The target is a bacterial DNA repair protein, or possibly one domain of it. Its binding site spans helices and adjoining loops, mixing charged side chains with nonpolar ones.

Target sequence: MAYNIDKKLKELQFERKQVLQHLMQLDESIRTLKQAIRLLQEERDIIEHNTSTFTYRRKYKLFKGKIRKYIVQIMRETPYKSFTIAEITRCIFDIEENTDKPSDKHLDSVRKQLNEFHKRGWVTRTELKRGEVYWQWKI

The binder is an antibody Fv, numbered sequentially along each chain rather than by an antibody convention.

Starting design: VH: QVQLVQSGAEVKKPGSSVKVSCKASGGSFSIYSIHWVRQAPGQGLEWIGRIFAFLGIINYNQKFKGRATITADKSTSTAYMELSSLRSEDTAVYYCARLFAVYGIYFAYWGQGTLVTVSS VL: QIQLTQSPSSLSASVGDRVTITCSASSSVKYIYWYQQKPGKAPKAWIYYTDNLVSGVPSRFSGSGSGTDYTLTISSLQPEDFATYYCQQLSGSLRTFGGGTKVEIK

In silico complex, binder last:
Amino acid sequence: MAYNIDKKLKELQFERKQVLQHLMQLDESIRTLKQAIRLLQEERDIIEHNTSTFTYRRKYKLFKGKIRKYIVQIMRETPYKSFTIAEITRCIFDIEENTDKPSDKHLDSVRKQLNEFHKRGWVTRTELKRGEVYWQWKI
Amino acid sequence: QVQLVQSGAEVKKPGSSVKVSCKASGGSFSIYSIHWVRQAPGQGLEWIGRIFAFLGIINYNQKFKGRATITADKSTSTAYMELSSLRSEDTAVYYCARLFAVYGIYFAYWGQGTLVTVSS
Amino acid sequence: QIQLTQSPSSLSASVGDRVTITCSASSSVKYIYWYQQKPGKAPKAWIYYTDNLVSGVPSRFSGSGSGTDYTLTISSLQPEDFATYYCQQLSGSLRTFGGGTKVEIK
Repeated sequence: MAYNIDKKLKELQFERKQVLQHLMQLDESIRTLKQAIRLLQEERDIIEHNTSTFTYRRKYKLFKGKIRKYIVQIMRETPYKSFTIAEITRCIFDIEENTDKPSDKHLDSVRKQLNEFHKRGWVTRTELKRGEVYWQWKI
Repeated sequence: QVQLVQSGAEVKKPGSSVKVSCKASGGSFSIYSIHWVRQAPGQGLEWIGRIFAFLGIINYNQKFKGRATITADKSTSTAYMELSSLRSEDTAVYYCARLFAVYGIYFAYWGQGTLVTVSS
Repeated sequence: QIQLTQSPSSLSASVGDRVTITCSASSSVKYIYWYQQKPGKAPKAWIYYTDNLVSGVPSRFSGSGSGTDYTLTISSLQPEDFATYYCQQLSGSLRTFGGGTKVEIK
């Protein structure tokens, strides 16, 4: 037999130990970077700097809140208005007081939700010409 | 299209209050912020605050907090800015403005302005 | 809060001249917005996100800059460009305007 169960168990235990060591190293690096961010913020007015793209990790929430809720609120407040994805995204940014230019990821996130709502029959989708797509809450 | 029509000019005494109105038409009122900006004669622009009537969000320039009150009436599509304890330095043209919906956070639509003169 | 300083406060130039207006921020900002205002009129949005022209703005206008230093440039000044130009920055909901640059022809 090429393996035995005892040898495989020891291999898995060793691998687990290596993963735990990497996790501990990551946790320490995260702690160090959090402290560096805090020190920079104490020396500068954070409102004066946009650091949303700090490079040690690019994992920001795209939105502070749940975009599904925002989209429903916006569209149902004005049910007779047809929206582009850019318009809805801008409204969400205004709600969240986000002054950045919306990224392709922001627009794609809104698009994905609108496509899901369309599949569920909650919104209508109208394409007037190439690349000109409008969305409206289905009454 | 979007139009912002403001109330008429006013002459006020020091220590009194003024309430300027801004009626929006040609667009969805409640889902866009209405901002207030003033300009003293021969001087630059100064942001007062904004209201986002849809969610009841109101923000003020700290300089005016305690004196400025911004409100809105969704049923009439009208925003209001009230400034209390008026001084001669408050003599200015007061503008309401709205953002462009698609490409950003610049003021695309402006009211005609309301001259408020504060004199003894 | 961030302060914007425009320079010069006023200038005179001839038709056809290249004109540059500067806007300096007290600390780094990501974007600057420009407005044109003619006497007795409300301001008009002119440039957004630092370098994008608002629809209808002539191509002789351009914006550039980053960090704390931003410019508006008119490549060949025309008589209709007589106006005051304001820069603006945003920080959360707070908006700050520069003091303005008055451009006079001749």

Binder residues are labelled heavy or light; all others belong to the target. Every structure and change in binding here is a prediction, not a measurement.

## Design 1: light Lys30

Swapping light Lys30 to Glu is predicted to destabilize the complex greatly relative to the start. This CDR-L1 lysine forms a salt bridge with target Asp100. The variant cannot be placed reliably, but it probably turns that attraction into repulsion. The start remains the current lead.

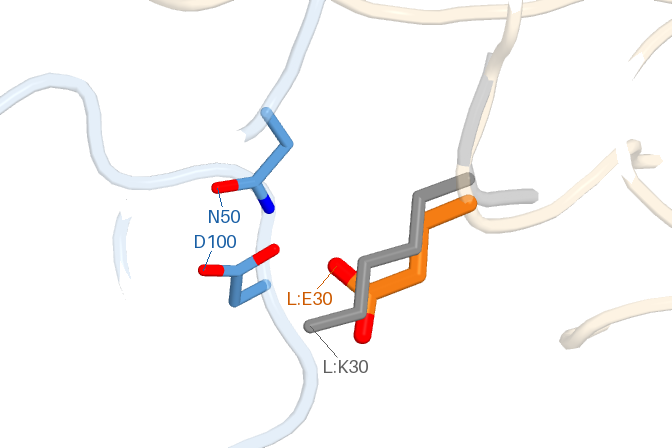
Light Lys30 to Glu, with the old side chain gray, the new one orange, and target Asn50 and Asp100 blue. Dashes in these pictures mark polar contacts in a single prediction; the description keeps to bonds found in a majority of the models.

## Design 2: heavy Leu99

Heavy Leu99 to Arg, in CDR-H3, gives a far poorer predicted binder. The leucine only grazes target Asp94. Arginine might seem a natural partner for that acid, yet no dependable binding geometry emerges. Perhaps a long, charged side chain cannot be accommodated here.

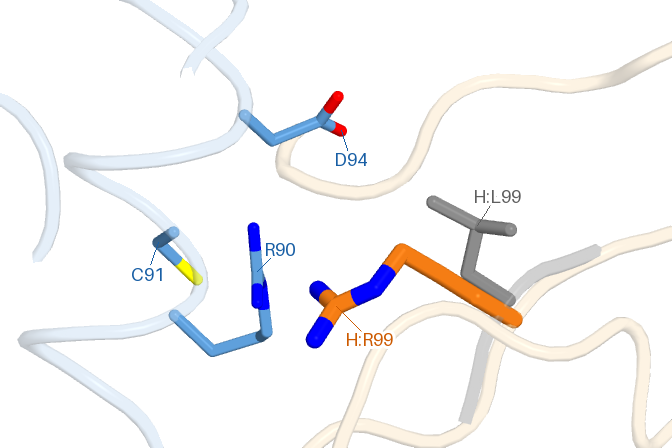
Heavy Leu99 to Arg, with target Arg90, Cys91 and Asp94.

## Design 3: heavy Ile105

Changing heavy Ile105 to Pro is expected to enhance affinity greatly, and this design becomes the current lead. Isoleucine rests against target Arg90 and Thr99; proline only brushes them, while light Tyr31 gains contact with target Lys101. These contacts hardly explain so large a gain. Proline restricts the backbone, so it may hold CDR-H3 in a shape suited to the site.

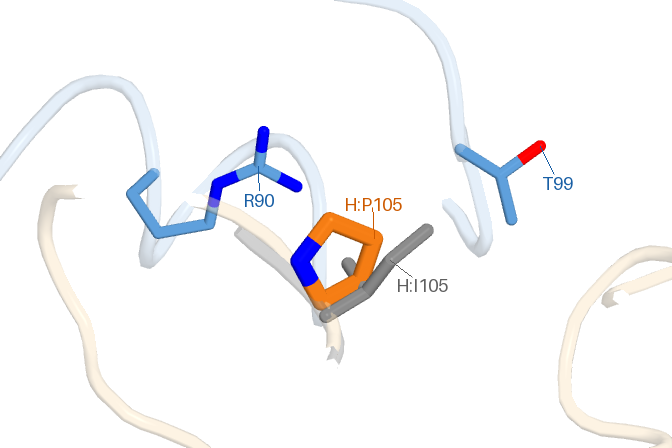
Heavy Ile105 to Pro, beside target Arg90 and Thr99.

## Design 4: a combination

Heavy Tyr32 to Phe, heavy Phe54 to Tyr, heavy Val102 to Thr and light Tyr49 to Asp are together computed to be highly unfavorable. In the current lead, heavy Tyr32 touches target Cys91, heavy Phe54 lies against Gln73, Ile74, Glu77 and Ile95, and heavy Val102 meets Glu87. Light Tyr49 hydrogen bonds to target Arg90 and the Asp100 backbone. The variant has no trustworthy structure, and no single swap can be blamed.

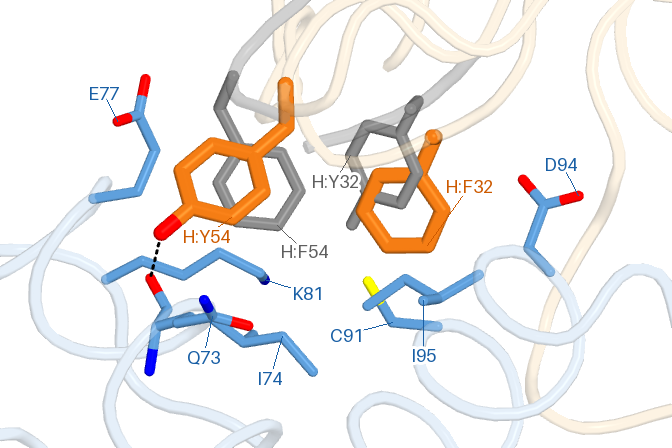
Heavy Phe54 to Tyr and heavy Tyr32 to Phe, with target residues including Ile74, Glu77, Cys91 and Ile95.

## Design 5: light Tyr49

With light Tyr49 to Glu, predicted affinity is lower. This CDR-L2 position trades its hydrogen bonds and its packing against target Asp100 and Lys101 for salt bridges to Arg90 and Lys101. Elsewhere, the heavy chain gains hydrogen bonds to target Glu87 and Arg90, while light Tyr31 loses Lys101. Charged groups must shed water to pair, so the new bridges may not repay the loss of the ring.

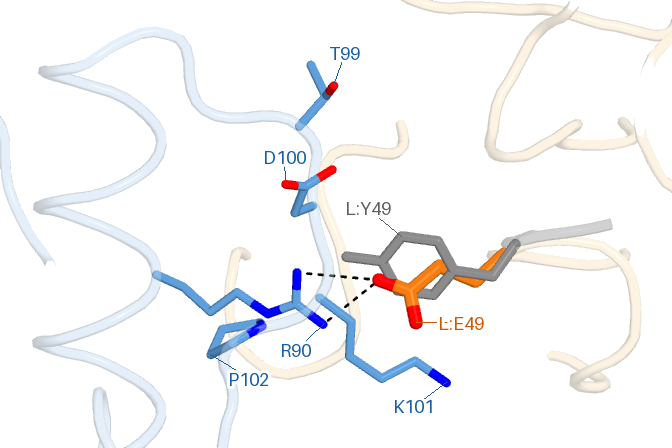
Light Tyr49 to Glu, with target Arg90 and the loop from Thr99 to Pro102.

## Design 6: heavy Phe100

Heavy Phe100 to Ser is predicted to stabilize the complex, and it joins heavy Pro105 in the current lead. The phenylalanine has no persistent target contact, and serine merely skims Arg90. Direct contacts do not account for the gain; removing a bulky ring may let CDR-H3 settle more comfortably.

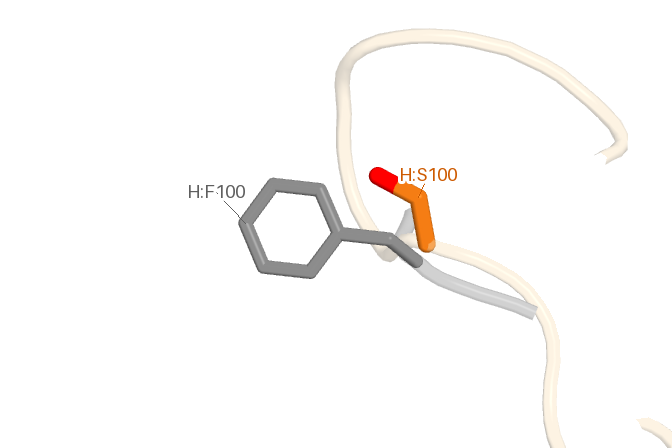
Heavy Phe100 to Ser, with no target residue near enough to be drawn.

## Design 7: heavy Ile31

The swap of heavy Ile31 to Asp is expected to reduce affinity sharply. This CDR-H1 isoleucine nestles among target Glu77, Thr78 and Phe83. The variant's placement is uncertain, but aspartate would plausibly give up nonpolar packing while bringing a negative charge toward Glu77.

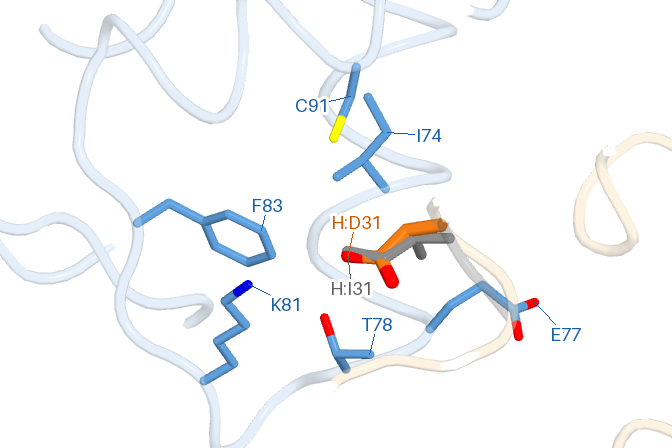
Heavy Ile31 to Asp, with target residues including Glu77, Thr78 and Phe83.

## Design 8: light Leu90

Light Leu90 to Gln leaves predicted affinity about the same, so the current lead stands. Both side chains lie against target Thr99 from CDR-L3, suggesting that this contact tolerates either a nonpolar or a neutral polar group.

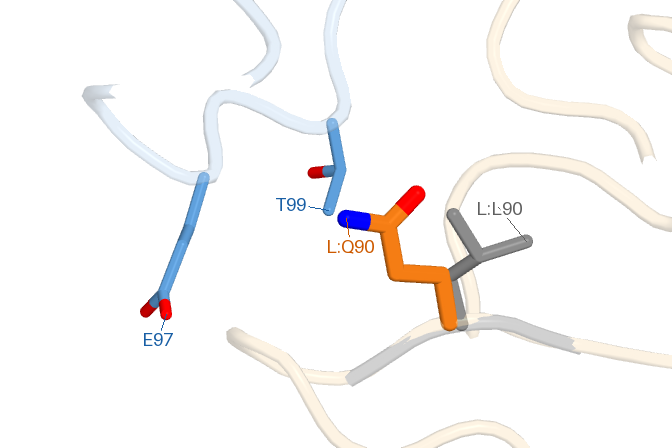
Light Leu90 to Gln, near target Glu97 and Thr99.

## Design 9: heavy Arg50

Changing heavy Arg50 to Asp yields a much poorer predicted binder. The CDR-H2 arginine forms a salt bridge with target Glu97, whereas aspartate makes no lasting contact. Added packing between heavy Pro105 and target Thr99 does not compensate. A short acid seems to have neither the reach nor the charge for this acidic patch.

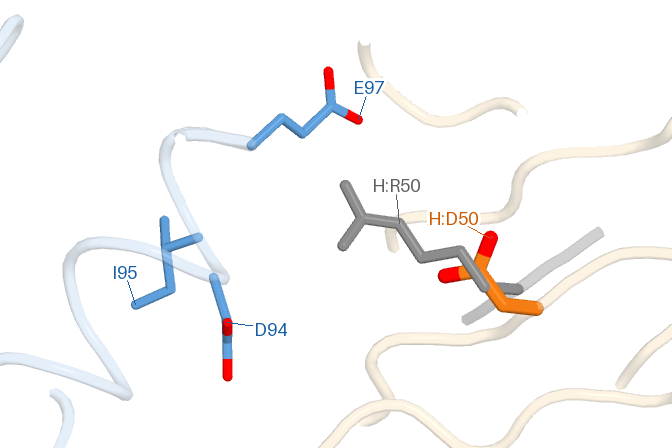
Heavy Arg50 to Asp, with target Asp94, Ile95 and Glu97.

## Design 10: light Asn52

Light Asn52 to Glu is computed to be roughly neutral, and the current lead is unchanged. A glancing contact with target Lys101 becomes a salt bridge. Competition from water may leave that pair with little net value.

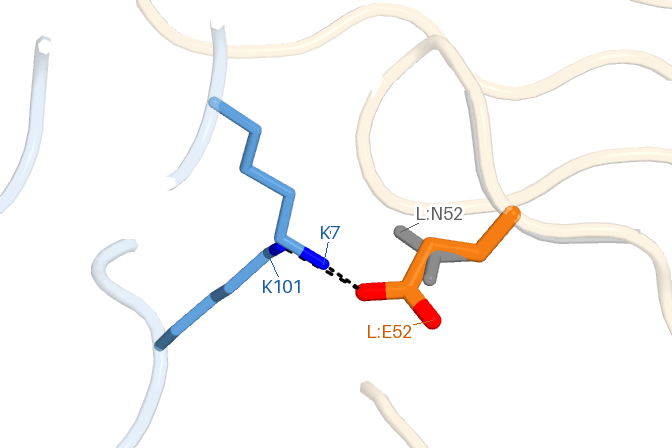
Light Asn52 to Glu, with target Lys7 and Lys101.

## Design 11: a combination

Combining heavy Phe52 to Ile, heavy Val102 to Ser, light Asn52 to Glu and light Leu90 to Gln gives higher predicted affinity, and all four enter the current lead. Heavy Ile52 keeps the contact with target Ile95 but drops Asp94, and heavy Ser102 touches Ala86 as well as Glu87. Light Glu52 pairs with target Lys101, while light Gln90 stays against Thr99. Hydrogen bonds also form from heavy Asn59 to target Glu97 and from light Lys30 to target Thr99.

Each light swap is neutral alone, which points to the heavy swaps or a joint effect, but the credit cannot be divided.

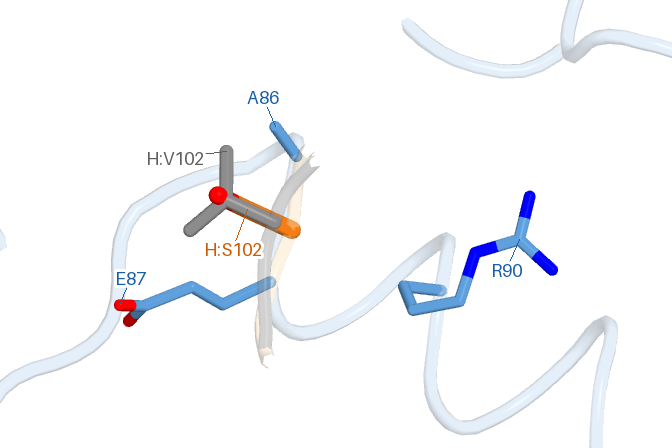
Heavy Val102 to Ser, with target Ala86, Glu87 and Arg90.

## Design 12: heavy Phe54

Heavy Phe54 to Arg is predicted to destabilize the complex. Arginine makes a salt bridge to target Glu77 and a hydrogen bond to the Gln73 backbone, but abandons the ring's contacts with Ile74 and Ile95. Heavy Leu55 now reaches target Gln73, while heavy Lys74 loses its own bridge to Glu77. The design apparently sacrifices hydrophobic packing just to exchange one ion pair for another.

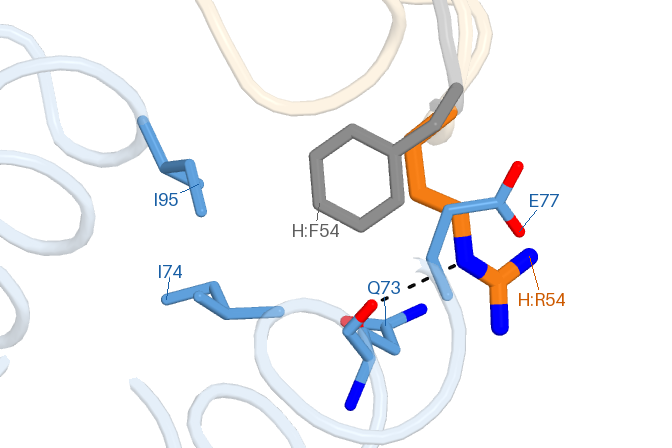
Heavy Phe54 to Arg, with target Gln73, Ile74, Glu77 and Ile95.

## Design 13: heavy Arg50

Heavy Arg50 to Lys makes a comparable predicted binder and is not kept. The salt bridge to target Glu97 survives, although hydrogen bonds from heavy Arg50 to the Asp94 backbone and from heavy Asn59 to Glu97 disappear. Set beside the aspartate variant, this suggests that positive charge matters more than those bonds.

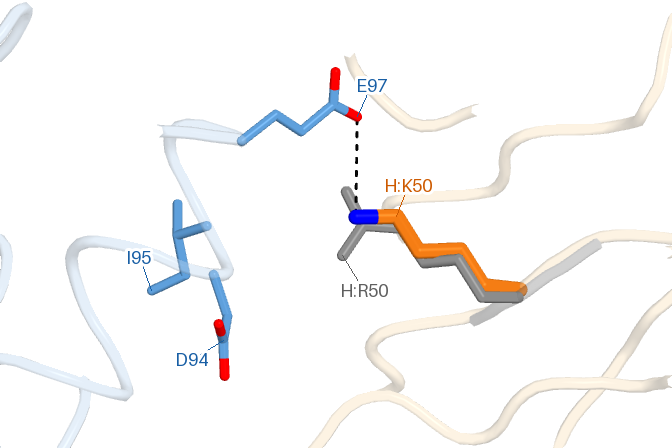
Heavy Arg50 to Lys, with target Asp94, Ile95 and Glu97.

## Design 14: heavy Ser28

Swapping heavy Ser28 to Thr is expected to leave affinity essentially unchanged, so serine stays. Threonine rests against target Thr78 and Lys81, which serine scarcely reaches. Its extra methyl group probably buries too little surface to matter.

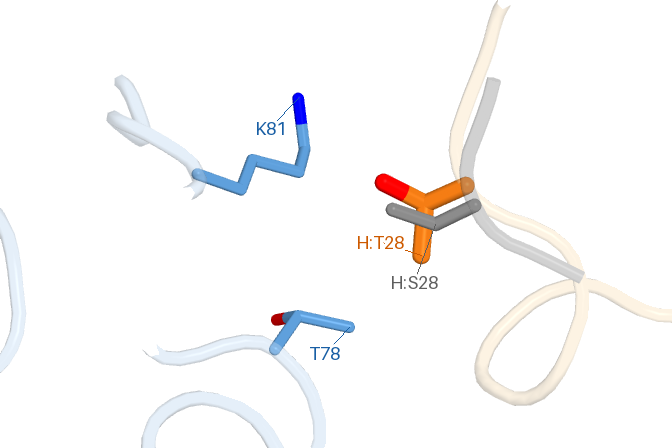
Heavy Ser28 to Thr, beside target Thr78 and Lys81.

## Design 15: heavy Ser102

With heavy Ser102 to Arg, predicted affinity holds about level, and the current lead stands. Both residues contact target Ala86 and Glu87, and arginine forms no salt bridge there. Heavy Ser33, Arg50 and Leu99 gain interactions with target Asp94, without evident benefit.

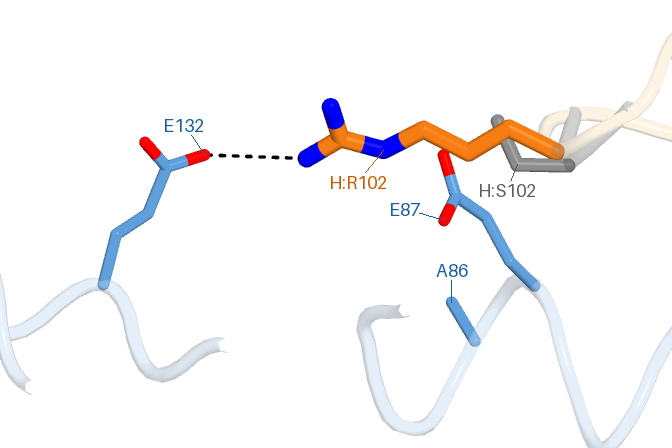
Heavy Ser102 to Arg, with target Ala86, Glu87 and Glu132.

## Design 16: heavy Ile52

Heavy Ile52 to Met is computed to be about neutral and is not carried forward. Methionine keeps the packing against target Ile95 and adds Asp94, while light Lys30 loses its hydrogen bond to Thr99. Either nonpolar side chain appears adequate.

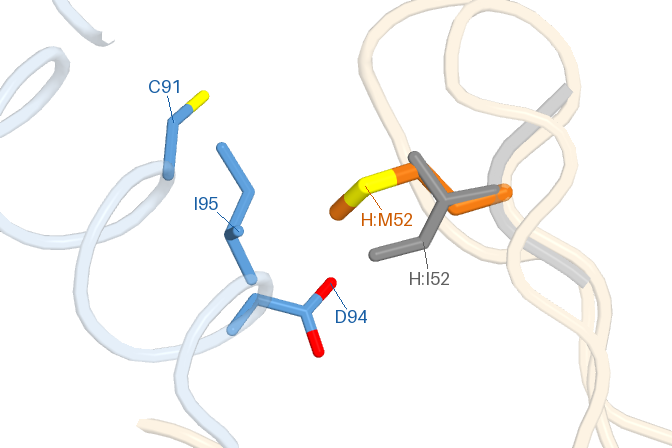
Heavy Ile52 to Met, with target Cys91, Asp94 and Ile95.

## What the predictions favor

Design 11 is the best overall, a far better predicted binder than the start, with a confidently modelled interface. It carries heavy Ile52, Ser100, Ser102 and Pro105, plus light Glu52 and Gln90.

Final design: VH: QVQLVQSGAEVKKPGSSVKVSCKASGGSFSIYSIHWVRQAPGQGLEWIGRIIAFLGIINYNQKFKGRATITADKSTSTAYMELSSLRSEDTAVYYCARLSASYGPYFAYWGQGTLVTVSS VL: QIQLTQSPSSLSASVGDRVTITCSASSSVKYIYWYQQKPGKAPKAWIYYTDELVSGVPSRFSGSGSGTDYTLTISSLQPEDFATYYCQQQSGSLRTFGGGTKVEIK

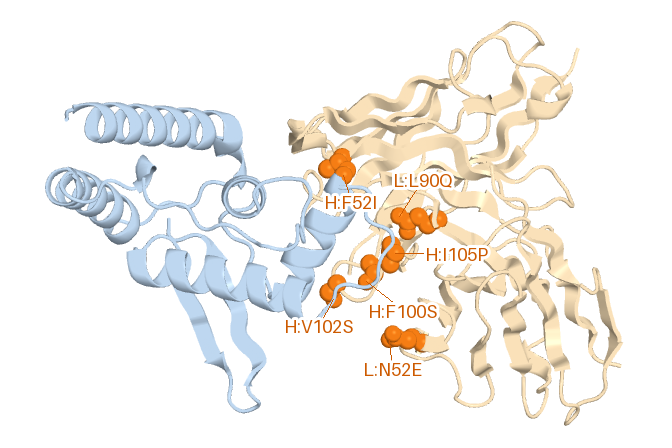
The whole final complex, with the target pale blue, the binder pale orange and side chains that differ from the start as orange spheres.

The predictions favor positive charges at light 30 and heavy 50, facing target Asp100 and Glu97. They favor nonpolar side chains at heavy 31 and 54, covering the surface around target Ile74, Phe83 and Ile95, with heavy 52 and 55 also resting on Ile95. At light 49 they prefer tyrosine, which both packs and hydrogen bonds. In CDR-H3, proline at heavy 105 and serine at heavy 100 help, possibly through loop shape. Heavy 28 and 102 and light 52 and 90 tolerate the single swaps tried.

The changes to avoid are acids at light 30, light 49, heavy 31 and heavy 50, and arginine at heavy 54 or 99. On this target, a new salt bridge is not predicted to make up for lost aromatic packing.